Nanobody variants against Ruminococcus 8-oxo-dGTP diphosphatase

The target is 8-oxo-dGTP diphosphatase from Ruminococcus.

Target sequence: MMLSKNHKMVSGRLIKTDKSFADLKLSQKEKISDWLFEEYYSLFKSNGYKYSKDFDDEILSNVYAKIELAEIWLPYGELVKYYYSEKRHYEKRANKLSEL

Starting nanobody, numbered sequentially along the chain: EVQLVESGGGVVQPGGSLRLSCAASGFTLSDYGTYWYRQAAGIERELIASITRSGEANYVKSVKGRFTISRDNSENTMYLQMNSLRAEDTGLYYCAKARPRPYRDAPGWGSRVDYWGQGTLVTVSS

Predicted complex (target, then binder):
């Protein structure tokens, strides 16, 4: 079966291949943002409350698996772009939280 | 030289149990996120379970409470315990390894898998 360039079939649903993070429901965006920070902070805390750029690959991999398992339809590249756009905020938030 | 070899598939009746194994070689299993996928005839592979480097397990809704992912780091082996099997669980089961580094501009859906096993067949027949 031939699918359109902008769509593919996933678990019986026709899904846009160019879906963006902005296209997600607010509840899905909030969930993904929470998962990203949770992973960030877990690694940050385990590394003596210090960030390492080596964490990024693990954060993205773990969160994308959660996205897929929750059946949230988002291209992996969109998660990557969102994470790097928010990373500075996660760093500030992690540093503030560790002061307590 | 990376290999993932699934085993433990077979024919079972509804309500039965199977334990799948995924023996890894060429890499240390616990250094990566690892996954179980399944594929029914005529359908794309679907992610059903994951285990993180730290050991956190996650499941798709349809298997949560029935399937358990685990690993034995001393044997470099991942497992999937499948209980209360149903006809709709029939399919090929694959273990998979995450890529070590995500592409920053990576397109597409589900391209985070680096290596696949060959698959092991599970048939739940009544």
């Amino acid at each position: 079966m031939m699918l359109s360039k902008n769509h593919k079939m996933v678990s019986g649903r026709l899904i846009k291949t160019d879906k963006s993070f902005a296209d997600l429901k607010l509840s899905q965006k909030e969930k993904i943002s929470d998962w990203l920070f949770e992973e960030y902070y877990s690694l940050f805390k385990s590394n003596g409350y210090k960030y390492s750029k080596d964490f990024d690959d693990e954060i993205l991999s773990n969160v994308y698996a959660k996205i897929e398992l929750a059946e949230i339809w988002l291209p992996y590249g969109e998660l990557v772009k969102y994470y790097y756009s928010e990373k500075r905020h996660y760093e500030k938030r992690a540093n503030k939280l560790s002061e307590l | 030289e990376v290999q993932l070899v699934e085993s433990g598939g077979g024919v079972v009746q509804p309500g039965g149990s199977l334990r799948l194994s995924c023996a890894a070689s060429g890499f240390t299993l616990s250094d990566y996120g690892t996954y179980w996928y399944r594929q029914a005839a005529g359908i794309e592979r679907e992610l059903i379970a994951s285990i993180t480097r730290s050991g956190e397990a996650n499941y798709v809704k349809s298997v949560k409470g029935r399937f358990t992912i685990s690993r034995d780091n001393s044997e470099n082996t991942m497992y999937l315990q499948m209980n209360s099997l149903r006809a709709e669980d029939t399919g090929l089961y694959y273990c998979a390894k995450a890529r070590p580094r995500p592409y920053r501009d990576a397109p597409g859906w589900g391209s985070r898998v680096d290596y696949w096993g060959q698959g092991t067949l599970v048939t739940v027949s009544s």

All structures and binding outcomes described here come from computation rather than measurement.

The first design carries A106D in CDR3, and predicted affinity decreases. Ala106 lightly touches the target's Tyr76 and Gly77. A carboxylate may be costly beside these uncharged residues, but the mutant has no reliable pose to check this against. The starting nanobody remains the working design.

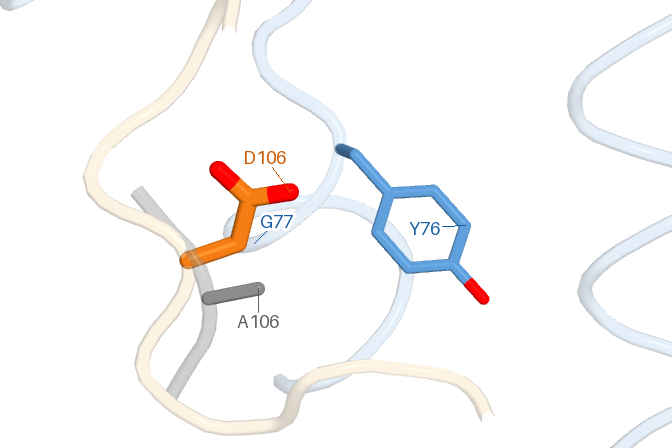
A106D beside target Tyr76 and Gly77, with the old side chain in gray, the new one in orange and target residues in blue. Each close-up shows one of several predicted models, with close polar atoms joined by dashes; the text goes by what most predictions agree on, which may be fewer bonds.

Together, E56L in CDR2 and P102R in CDR3 are expected to reduce affinity sharply. Glu56 forms a salt bridge with target Lys66, despite the like charge of target Glu39 nearby, while Pro102 rests against target Asp57, Leu60 and Tyr76. The mutant cannot be placed with confidence, and either mutation could be responsible.

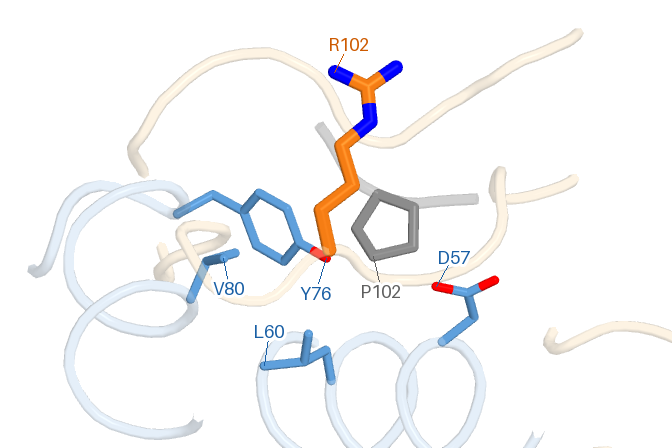
P102R overlaid on the earlier design's pose, with target Asp57, Leu60, Tyr76 and Val80.

W109P in CDR3 is predicted to stabilize the complex and enters the working design. Trp109 lies against target Lys8, Ile15, Thr17, Trp73, Leu74 and Pro75, whereas proline makes no consistent contact in this model. Elsewhere, binder Pro102 loses target Asp57, and binder Arg104 trades target Tyr84 for Val80 and a backbone hydrogen bond with Gly77. The benefit may therefore come from a reshaped loop.

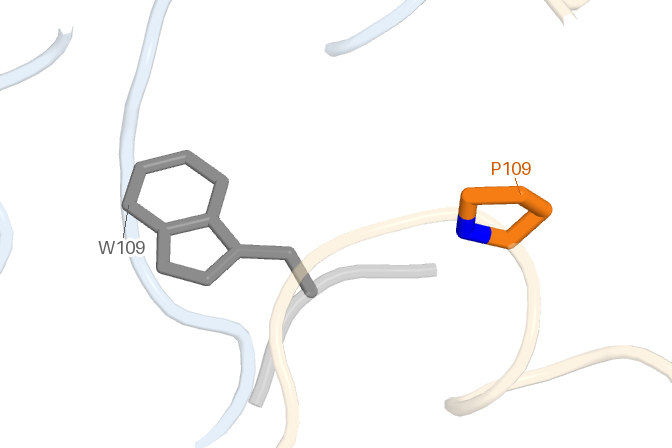
W109P, with the earlier binder overlaid on the variant's pose and no target residue near enough to draw.

With Y59V in CDR2 and R101N in CDR3, predicted affinity falls steeply. Tyr59 only grazes target Leu69, but Arg101 packs and forms a salt bridge with target Asp57. Neutral asparagine cannot preserve that charge pair, a plausible cause, although the mutations come together and yield no dependable pose.

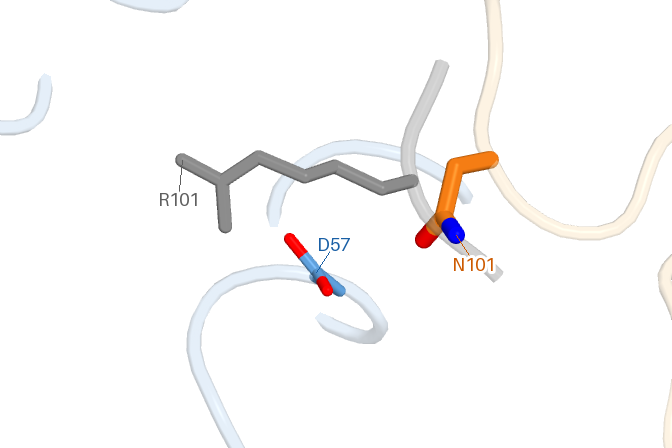
R101N beside target Asp57.

Y59H alone is expected to reduce affinity, so tyrosine stays. Both rings make only marginal contact with target Leu69, and the contacts do not explain the difference.

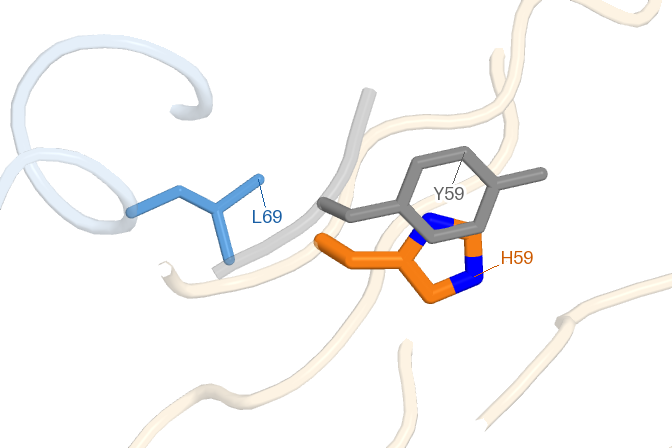
Y59H beside target Leu69.

R112L in CDR3 is expected to enhance affinity and is carried forward. Arg112 contacts target Tyr64 and forms a salt bridge with target Glu68. Leucine gives up that bridge and settles against Ser61, Tyr64 and Ala65 on the same helix, while binder Arg104 loses touch with target Val80. A compact nonpolar side chain seems to suit this patch better than a long charged one.

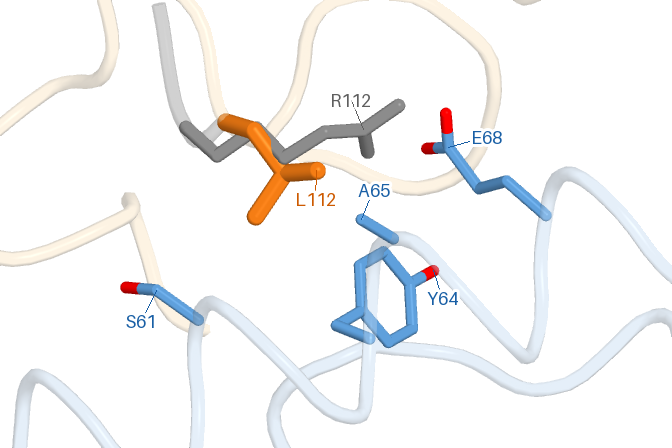
R112L among target Ser61, Tyr64, Ala65 and Glu68.

At the same position, L112W is predicted to destabilize the complex considerably. Tryptophan keeps target Tyr64 and reaches Glu68, but loses Ser61 and Ala65. The indole is probably too large to sit where leucine does, and the working design retains Leu112.

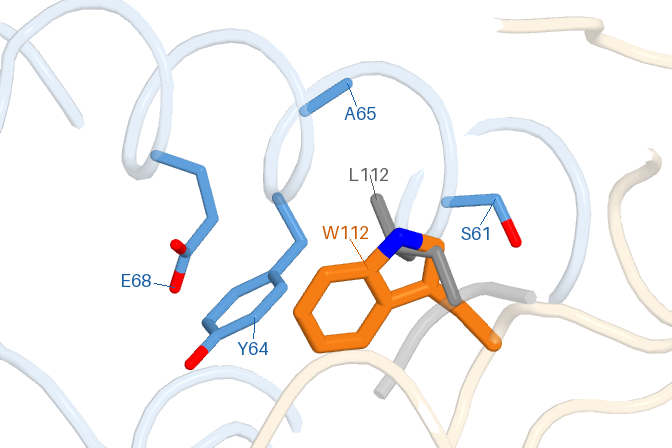
L112W among target Ser61, Tyr64, Ala65 and Glu68.

When G33L in CDR1 is combined with P107T in CDR3, predicted affinity increases greatly, and both mutations are kept. Leu33 leans on target Ser61, where glycine had no steady contact. Position 107 stays peripheral, brushing target Pro75 instead of Lys8. Binder Ala106 also gains a backbone hydrogen bond with target Tyr76, and binder Glu44 and Pro102 meet target Val10 and Asp57, respectively. Added packing and a better seated loop may both contribute, but neither mutation is tested alone.

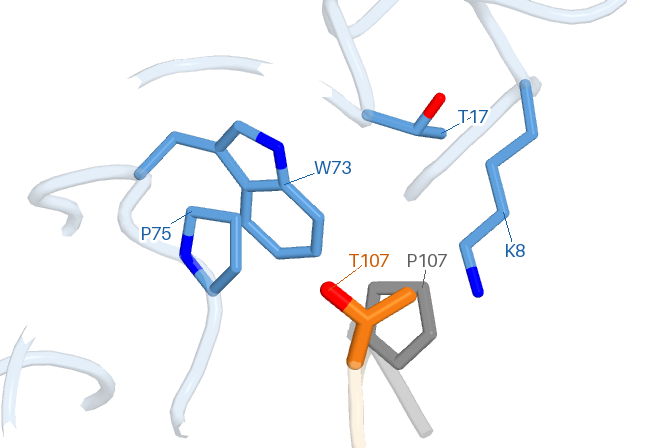
P107T with target Lys8, Thr17, Trp73 and Pro75.

G110Y in CDR3 lowers predicted affinity. Gly110 skims target Glu68, and tyrosine finds no lasting partner. Binder Thr107 gains a hydrogen bond to target Lys8, but the one between framework Tyr37 and target Glu68 disappears, as does the packing of binder Leu47 and Pro102 against target Ala65 and Asp57. The added bulk may disturb how the nanobody sits.

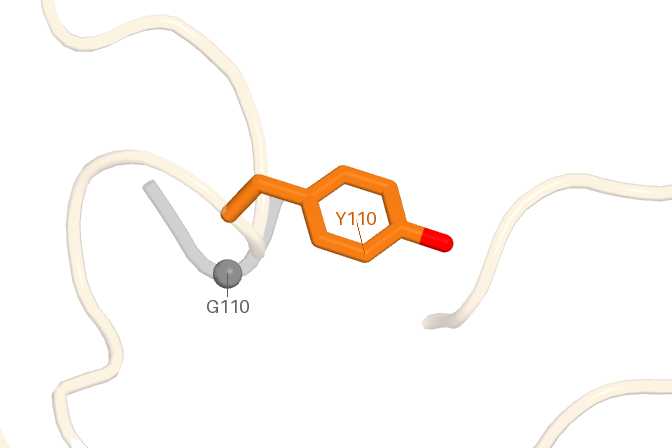
G110Y, with the earlier binder overlaid on the variant's pose and no target residue in drawing range.

The single mutation R101T is predicted to destabilize the complex strongly. The salt bridge to target Asp57 gives way to a faint contact, and framework Glu44 and Val60 lose target Val10 and Glu71. This suggests that arginine's reach and positive charge matter here, since threonine supplies neither.

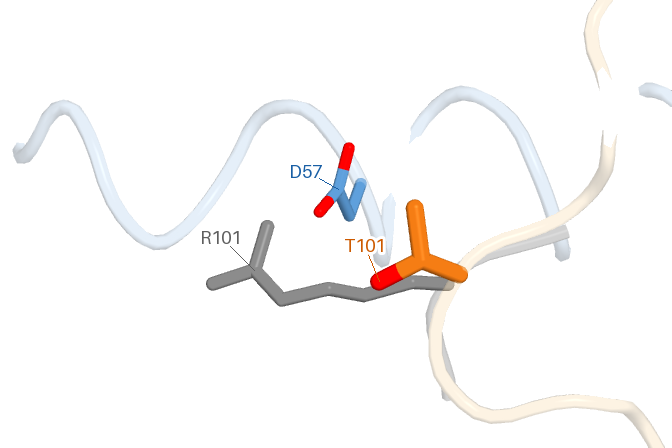
R101T beside target Asp57.

Pairing R99K with P109L in CDR3 brings a large decrease in predicted affinity. Lysine loses the slight contact Arg99 has with target Ser61. Pro109, which in the working design now lies against target Val10 and Trp73, becomes a leucine that merely grazes target Lys8. The pose shifts, and binder Tyr37, Glu44 and Pro102 lose contacts. This fits a role for proline in shaping the loop, though R99K may share the blame.

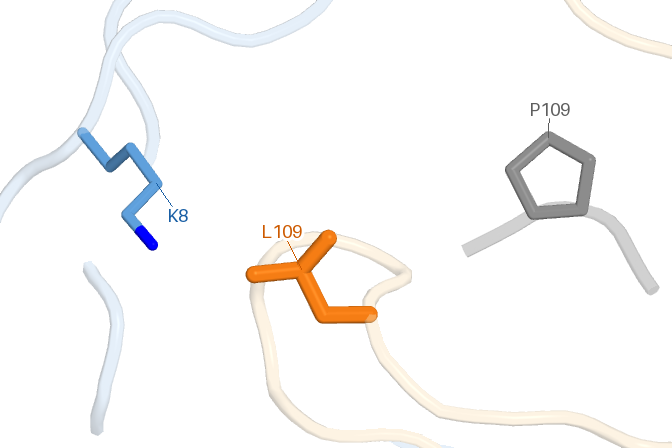
P109L near target Lys8, with the earlier binder overlaid on the variant's pose.

Y103S in CDR3 leaves predicted affinity essentially unchanged and is not adopted. Either side chain only brushes target Tyr76, so the ring appears dispensable. Binder Pro102 loses target Asp57 and binder Pro109 loses target Trp73, without evident cost.

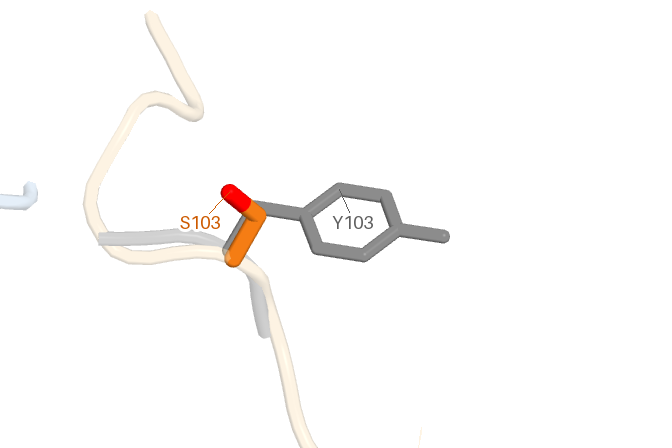
Y103S, with no target residue close enough to draw.

The design with R101N and T107V is expected to reduce affinity markedly. Valine packs against target Thr17, Trp73, Leu74 and Pro75, where threonine hardly reaches Pro75, but Asn101 loses the salt bridge to target Asp57. Binder Leu33 and Arg104 gain contacts while framework Glu44, Leu47 and Val60 lose some. Given R101T, the missing arginine is the likelier cause, and valine's own effect remains unknown.

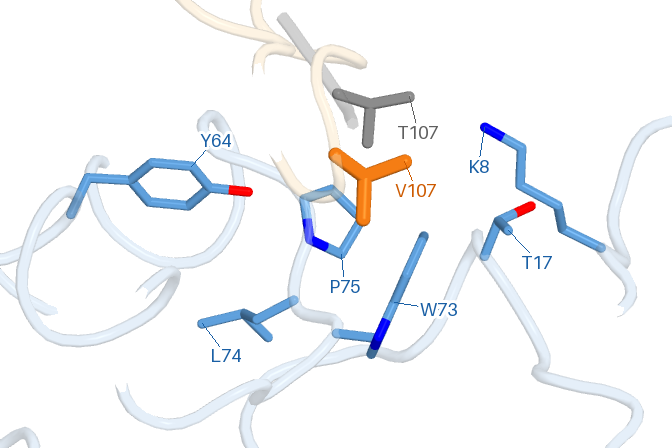
T107V with target Lys8, Thr17, Tyr64, Trp73, Leu74 and Pro75.

For P102Q with G108Y, both in CDR3, predicted affinity is far lower. Glutamine loses proline's packing on target Asp57 and Tyr76. Gly108 lightly touches target Tyr64 and Trp73, whereas tyrosine meets target Lys8. The hydrogen bonds from binder Tyr37 and Arg104 to target Glu68 and Gly77 also vanish. Replacing either a rigid proline or a flexible glycine could alter the loop's path.

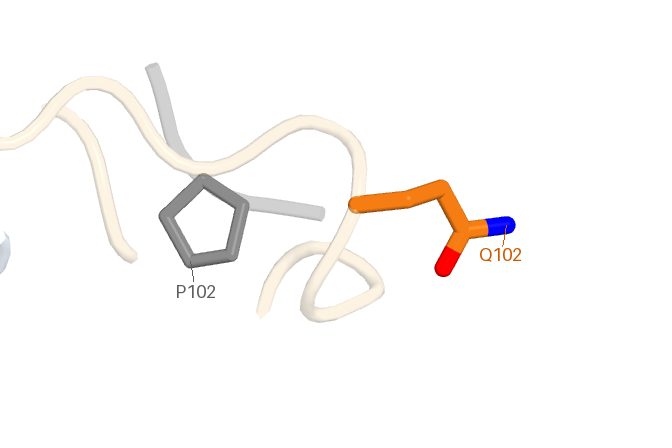
P102Q, with the earlier binder overlaid on the variant's pose and no target residue near enough to show.

N58T in CDR2 and G108P in CDR3 are together predicted to destabilize the complex severely. Asn58 rests on target Lys66, and Gly108 sits near target Tyr64 and Trp73. Proline may forbid a backbone shape that glycine allows, but no trustworthy pose emerges and the two effects cannot be separated.

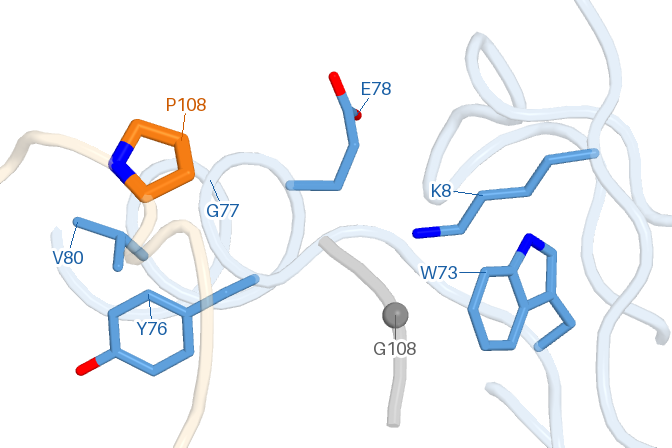
G108P overlaid on the earlier design's pose, with target Lys8, Trp73, Tyr76, Gly77, Glu78 and Val80.

With L33A and L112H, predicted affinity decreases, so both leucines stay. Ala33 loses target Ser61 and scarcely reaches Asn62. His112 keeps target Tyr64 and hydrogen bonds to Glu68, but gives up the contacts leucine now makes with Ser61 and Tyr76. The backbone bond between binder Ala106 and target Tyr76 also goes. The new polar contact apparently does not repay these losses.

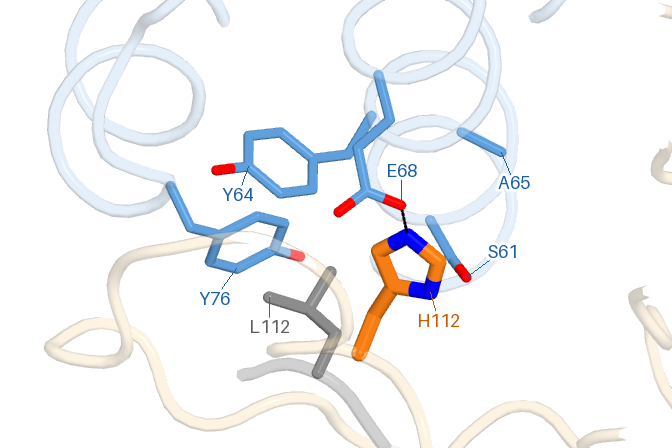
L112H among target Ser61, Tyr64, Ala65, Glu68 and Tyr76.

The best design in the series carries G33L, P107T, W109P and R112L. Its predicted affinity is far above that of the starting nanobody, and its interface is modelled with confidence.

Final sequence: EVQLVESGGGVVQPGGSLRLSCAASGFTLSDYLTYWYRQAAGIERELIASITRSGEANYVKSVKGRFTISRDNSENTMYLQMNSLRAEDTGLYYCAKARPRPYRDATGPGSLVDYWGQGTLVTVSS

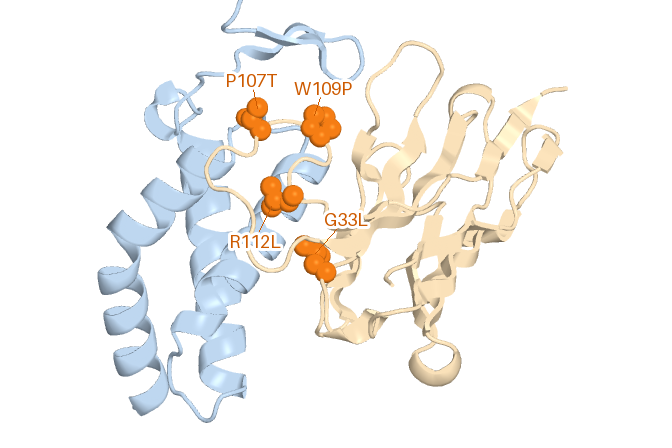
The whole final complex, with the target in pale blue, the binder in pale orange and side chains that differ from the start as orange spheres.

Against this target, the predictions favor a binder that covers the helix from Asp57 to Leu69 with matched charges and moderately sized nonpolar side chains. The clearest preferences are arginine at binder position 101, facing target Asp57, and leucine at 112, against target Ser61 and Tyr64. Leucine at 33 adds to that patch, though its support comes only from paired mutations. In the final model, binder Arg53 and Glu56 form salt bridges with target Glu58 and Lys66, framework Tyr37 hydrogen bonds to target Glu68, and framework Leu47 and Val60 cover target Leu69. None of these is tested alone.

In CDR3, the predictions favor proline over tryptophan at 109, in a loop whose backbone bonds to target Tyr76 and Gly77. They argue against aspartate at 106, histidine at 59, tyrosine at 110, tryptophan at 112 and the loss of Arg101. Binder Pro102 and Gly108 are also safer retained, since every paired mutation that replaces one has much lower predicted affinity.